# Nanobody mutations against a bacterial Archease domain-containing protein

Target, an Archease domain-containing protein from Bacteria: MKPRGYRLLPHTADIRLEVRGQDLAGLFATSVTSLFSLLTDRRRVRAAETRTLEVSGRDLEDRLFLLLREALLLFTVDRFLVRSARGKMNRSGVRVEVRGEAFDASRHHAFREIKAVTAHGMVVERIPGGFAARYVIDV

Starting nanobody (the binder, numbered sequentially along its chain): QVQLQESGGGLVQAGGSLRLSCAASGNISSIWLMGWYRQAPGKEREFVAGIIDEVTLYADSVKGRFTISRDNAKNTVYLQMNSLKPEDTAVYYCAADLSDTKETYWGQGTQVTVSS

The predicted pose of the binder on its target:
């Protein structure tokens, strides 16, 4: 008999996310791990393998969108789950090194599908204490 | 075995603010997501806001008006509700999702009433 009850996040809806970081590199890294926190309990993901995401873009919002799209492909194409991330900004882009492992149904539970990250309305802005990003995902 | 206790509900005029609190106790180490749902009379319970680690999540209907935050030392989440509208009138439920058991725990709810 399957457990009954609501999962806190709906399975089909636009969800507005806000992510914060003390600097831009941290903001971008946290944006990647936040995506995987919606997919699974990251505390159960081992930091066994390293992958690198590197994107170029004309502004911060473009770079973040492209980065999150590449991060989503790690799961949808490669079945890779991210435990942790570290970012580095450069002149026209961002490089994020992620650590994680391949999805293993005996140890991991994927809570939902993320269909897309939406570029429309994406914002990266300076705030007191650092930076914030706000964007929408389609689940 | 998680207990959630909401507080902070009440009656407020449109345009006003309220701050809800939800304290978690018991076997809280399995909690991976905490947040708020609401249910208006005659409607289904709907997601309002949630928090995982450093990311906050909001339903479109409350964007820019509500802010969720967490005090990890107190195992408490807060919902700051600003610019309240009569359509925000509902019972607000705190909820916690556990990763280990696929269970969702619910508080008993706190009434928020926004008068015009």
């Amino acid at each position: 008999m399957k457990p009954r009850g609501y999962r806190l996040l709906p399975h089909t809806a636009d969800i507005r996310l806000e992510v914060r970081g003390q600097d831009l590199a941290g903001l971008f890294a946290t944006s990647v791990t936040s995506l995987f926190s919606l997919l699974t309990d990251r505390r159960r993901v081992r930091a066994a393998e390293t992958r690198t995401l590197e994107v170029s873009g004309r502004d911060l919002e473009d770079r973040l969108f492209l980065l999150l799209r590449e991060a989503l492909l790690l799961f949808t194409v490669d079945r890779f789950l991210v435990r942790s991330a570290r970012g580095k900004m450069n002149r026209s882009g961002v490089r994020v090194e992620v650590r994680g492992e391949a999805f293993d149904a005996s140890r991991h539970h994927a809570f939902r599908e993320i269909k897309a990250v939406t570029a429309h309305g994406m914002v990266v802005e300076r705030i007191p204490g650092g930076f914030a990003a706000r964007y929408v995902i389609d689940v | 075995q998680v207990q959630l206790q909401e507080s902070g509900g009440g009656l407020v005029q449109a345009g006003g603010s309220l701050r809800l609190s939800c304290a978690a106790s018991g076997n809280i180490s399995s909690i991976w997501l905490m947040g708020w749902y609401r249910q208006a009379p005659g409607k289904e319970r709907e997601f309002v806001a949630g928090i995982i680690d450093e990311v906050t999540l909001y339903a479109d209907s409350v964007k820019g008006r509500f802010t969720i935050s967490r005090d990890n030392a107190k195992n408490t989440v807060y919902l700051q509700m600003n610019s309240l509208k009569p359509e925000d009138t509902a019972v607000y439920y705190c909820a916690a999702d556990l990763s280990d058991t696929k269970e969702t725990y619910w508080g008993q709810g706190t009434q928020v009433t926004v008068s015009s």

All structures and effects on binding described here were computed with a predictive model, and none was measured.

## CDR2 against the target's L17–R20 strand

V55T left predicted binding about level with the starting design, the initial reference. The binder's valine had rested against target L17, V19 and S34. Threonine, similar in shape but polar, lost V19 and hydrogen-bonded to S34, which may have been an even trade. The mutation was not kept.

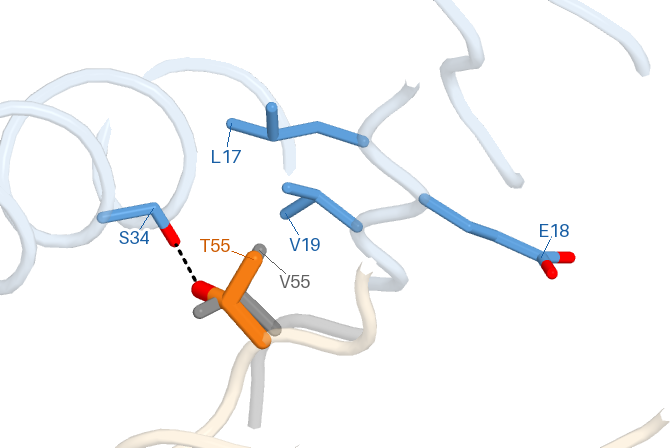
V55T beside target L17, E18, V19 and S34, with the old side chain in gray, the new one in orange and target residues in blue. Dashes in these pictures mark polar contacts in a single prediction; a bond that most other predictions lack is treated as absent in the text.

T56F came out ahead in the prediction and became the reference. The binder's threonine had held target E18 through a backbone-to-backbone hydrogen bond. Phenylalanine preserved that bond and laid its ring against target E18 and R20. The long side chains of these charged residues offer a partly nonpolar surface, and covering it probably helped.

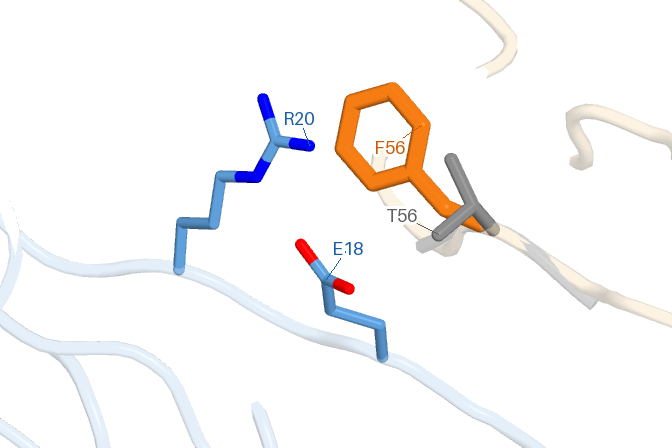
T56F with target E18 and R20.

V55I+F56E was expected to be a weaker binder than the reference and was dropped. Isoleucine touched the same target residues as valine. Glutamate gained a salt bridge to target R20, but gave up the ring's packing and put a negative charge next to target E18. That exchange seemed the likelier cause, although neither mutation was tried alone.

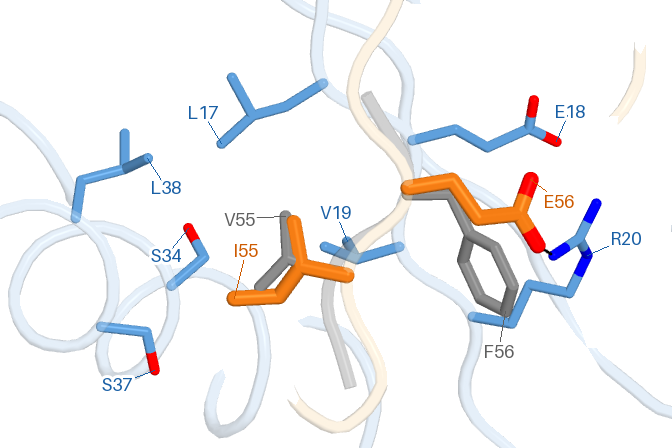
V55I+F56E with target L17, E18, V19, R20 and S34.

## The CDR loops at the target's N-terminus and D41–R44

K102M made no real difference to the prediction, so the reference stood. The binder's lysine had only grazed target R4, whereas methionine lay against target R4, G5, H109 and F111. The extra contact brought no evident benefit.

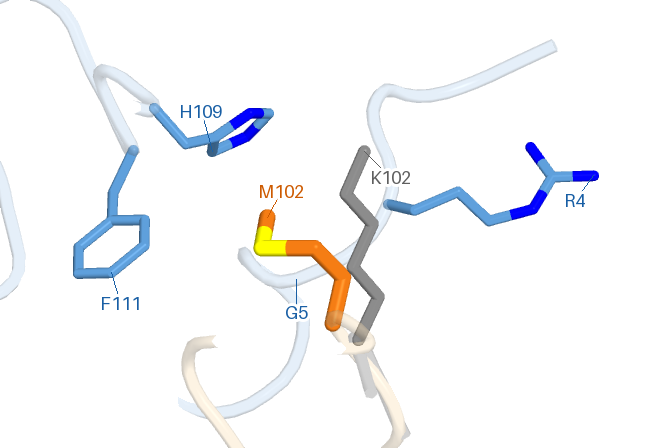
K102M with target R4, G5, H109 and F111.

The mutant D53F+V55A was less likely to bind, by the model, and was set aside. Binder D53 had made a hydrogen bond to target S37 and a salt bridge to target R42. Phenylalanine could make neither and leaned on target R42 and R43 instead. Alanine was too short to do more than brush valine's former neighbors. Either loss could have accounted for the result.

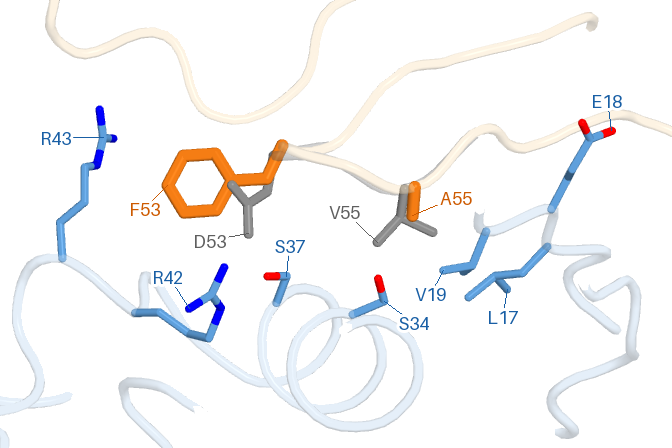
D53F+V55A with target L17, V19, S34, S37, R42 and R43.

With S29P, the prediction stayed about the same, and serine was retained. This binder position hydrogen-bonded to target R43 through its backbone, and proline did so too, which may explain why the swap was tolerated.

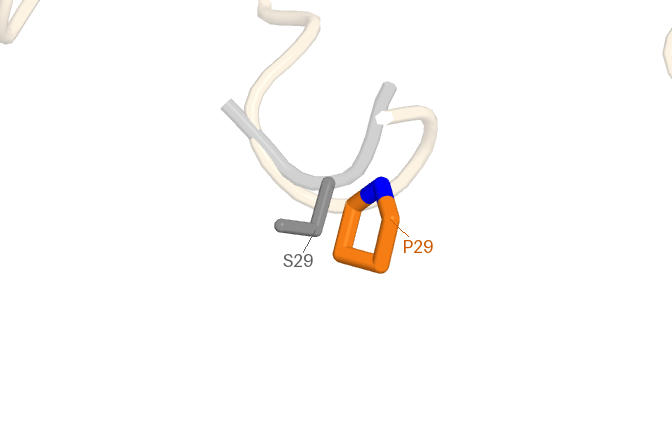
S29P, with no target residue near enough to be drawn.

L33V also came out level with the reference and was not adopted. The binder's leucine had touched target Y6, L8 and L9. The shorter valine no longer reached Y6 but still met both leucines, which was apparently enough.

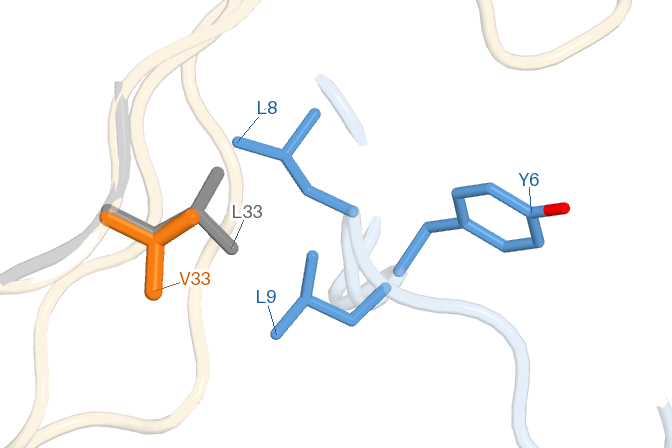
L33V with target Y6, L8 and L9.

D53G+D100L fell behind in the prediction and was discarded. Glycine gave up binder D53's bonds to target S37 and R42 and made no lasting contact of its own. Leucine replaced binder D100's salt bridge to target R44 with simple packing. Losing acidic partners for this arginine-rich stretch plausibly hurt, though the separate costs were unknown.

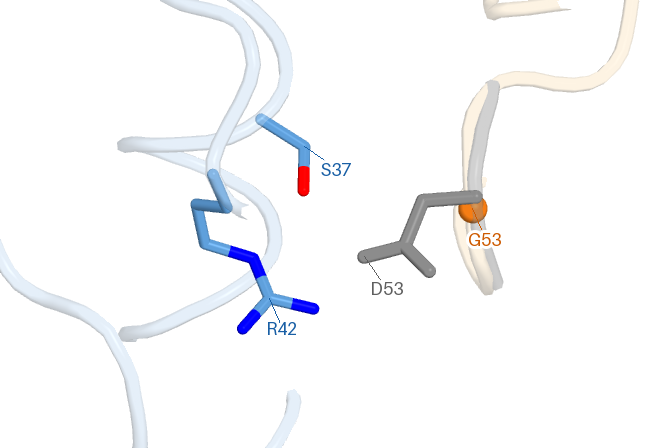
D53G with target S37 and R42.

For K102R, expected binding was essentially unchanged, and the reference remained. Where the binder's lysine had hardly met the target, arginine made a backbone hydrogen bond to target R7 while bringing its positive charge close to that same residue. Together with K102M, this suggested a tolerant position.

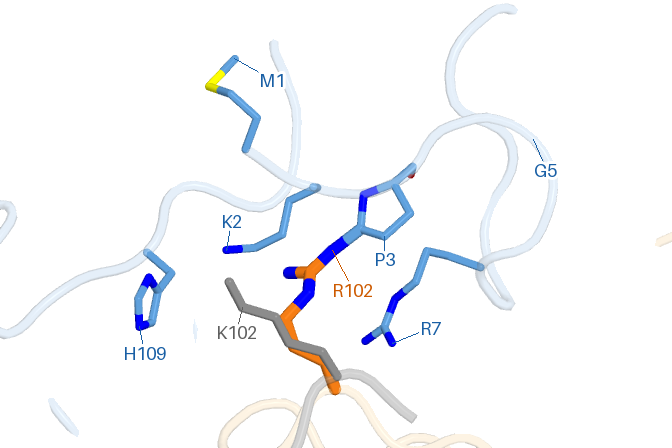
K102R with target M1, K2, P3, G5, R7 and H109.

The model rated Y58H+S99H less likely to bind, and it was not carried forward. Histidine at binder position 58 kept tyrosine's backbone pairing with target R16. At position 99, serine's hydrogen bond to target D41 gave way to one from histidine to target R43, and binder W32 lost its packing on target S37, R42 and R43. The larger residue at 99 may have disturbed this patch, but Y58H could not be ruled out.

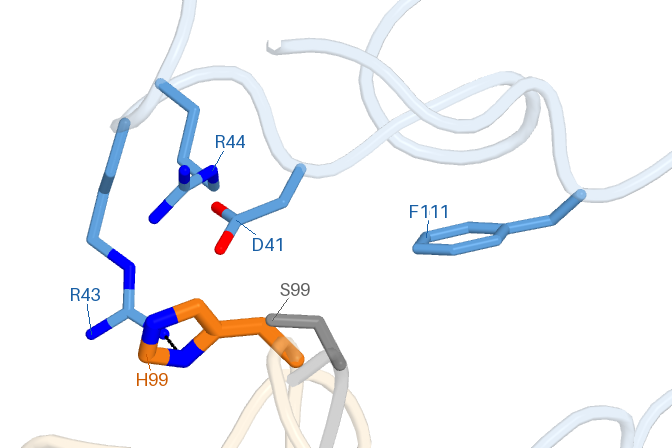
S99H with target D41, R43, R44 and F111.

## CDR2 between the target's strand and helix

V55L+K102M was expected to be a stronger binder and took over as the reference. Leucine kept valine's contacts with target L17 and S34 and exchanged V19 for L38 on the target helix. Methionine, replacing the scarcely engaged lysine, now rested on target P3. Since K102M alone had been neutral, the gain probably came from leucine fitting this largely nonpolar site better.

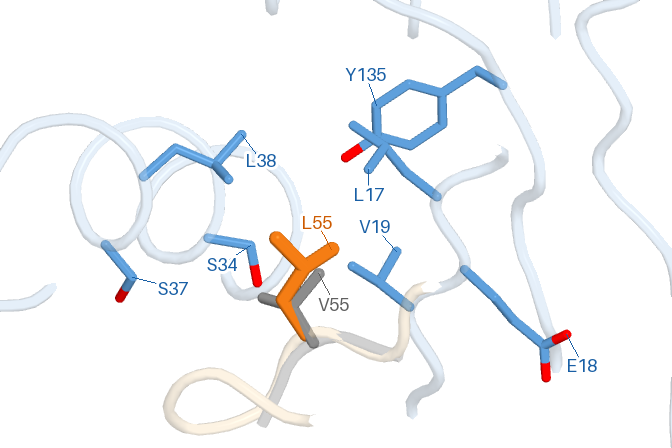
V55L with target L17, V19, S34, L38 and Y135.

L55H+F56E came out far behind in the prediction and was dropped. The binder's leucine had nestled against target L17, S34 and L38, and its phenylalanine against E18 and R20. The model could not place the mutant reliably, so no new contacts could be read. Making both neighboring residues polar may have undermined CDR2's hold.

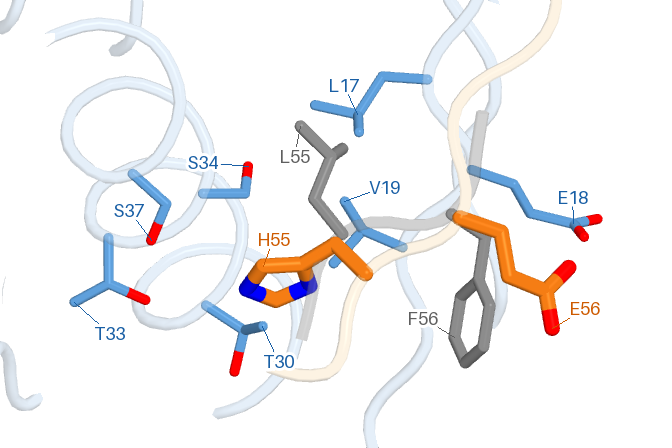
L55H+F56E with target L17, E18, V19, S34 and S37.

## The CDR loops across the target's L8, strand and helix

By the model, S30G+D97T was more likely to bind, and it became the reference. Binder S30 had only skimmed target R43 and R44, and glycine stayed marginally near R43. Binder D97 had been loosely beside target G5 and Y6, and threonine was just as loosely beside L8. These contacts did not explain the gain. Elsewhere, binder E54 formed a salt bridge with target R42, and binder W32 shifted its packing toward target L38, so the effect may have been indirect. Neither mutation could be credited alone.

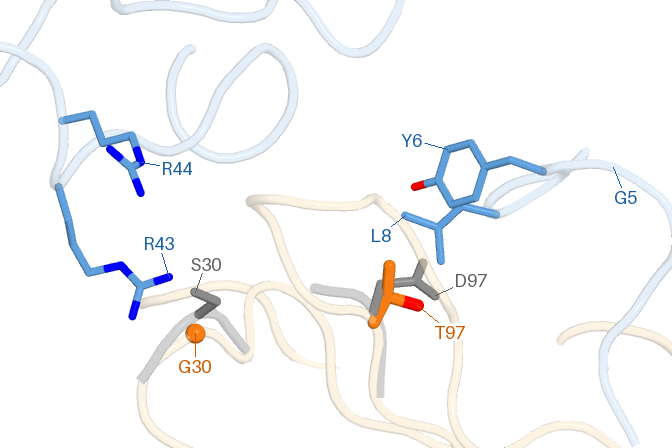
S30G+D97T with target G5, Y6, L8, R43 and R44.

W32I+L33W was expected to be a much weaker binder, leaving the reference in place. Binder W32 had hydrogen-bonded to the backbone of target S37 and packed against target L38 and F111. Isoleucine, which has no side-chain donor, touched target D41 and F111 but lost the bond and L38. Tryptophan at 33 pressed on target L8 and L9, where leucine had made little contact. The loss of W32, the added bulk at 33, or both could have been responsible.

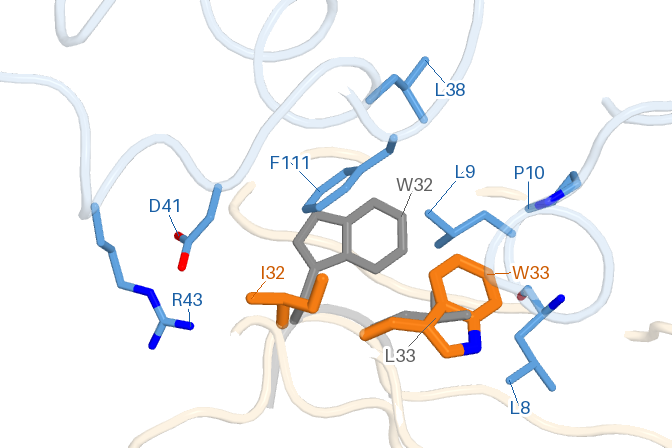
W32I+L33W with target L8, L9, L38, D41 and F111.

The prediction put F56E+L57Q far behind, and it was not kept. Glutamate lost the ring's packing on target E18 and R20, along with the backbone pairing to E18. Binder L57 had sat among target L9, I15 and L17, whereas glutamine touched L8 and L17 and hydrogen-bonded to the E18 backbone. The nanobody shifted on the target, and its Y37 lost a bond to the target L8 backbone. Removing adjacent hydrophobic side chains probably loosened the fit, though their effects were not separated.

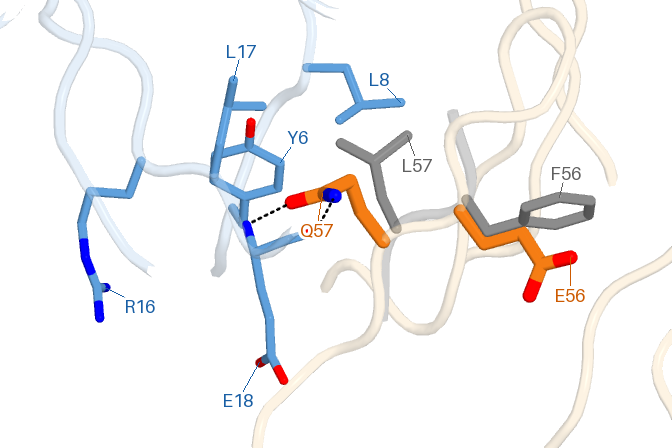
F56E+L57Q with target Y6, L8, R16, L17 and E18, the old binder overlaid on the new pose.

## The resulting complex

The best design carried S30G+V55L+T56F+D97T+K102M. It came out far ahead of the start in the prediction, with a confidently modelled interface.

Its sequence: QVQLQESGGGLVQAGGSLRLSCAASGNISGIWLMGWYRQAPGKEREFVAGIIDELFLYADSVKGRFTISRDNAKNTVYLQMNSLKPEDTAVYYCAATLSDTMETYWGQGTQVTVSS

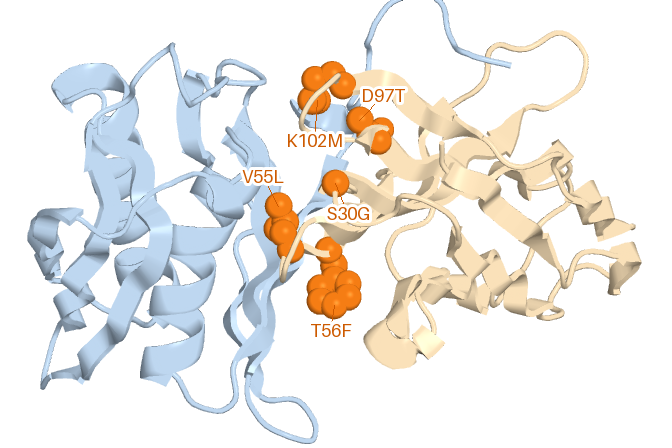
The whole final complex, with the target in pale blue, the binder in pale orange and side chains that differ from the start as orange spheres.

## What the target wants from a binder

The predictions favored a hydrophobic CDR2 whose backbone paired with the target strand at R16 and E18. Binder position 55 did best with leucine against target L17, S34 and L38, position 56 with an aromatic ring over target E18 and R20, and position 57 with leucine among target L9, I15 and L17. Every mutant containing F56E fell behind, though it always came with another mutation.

Near the target's helix and D41–R44, the model favored keeping binder W32, a small hydrogen-bonding S99, and acidic residues facing the arginines: binder D53 and E54 at target R42, and binder D100 at target R44. Binder positions 29 and 102 tolerated the substitutions tried, and 33 accepted valine. Glycine at 30 and threonine at 97 were favored as a pair.

The predictions, mostly from paired mutations, argued against stripping those acidic residues, replacing W32 while enlarging its neighbor, or putting several polar side chains into binder positions 55–57.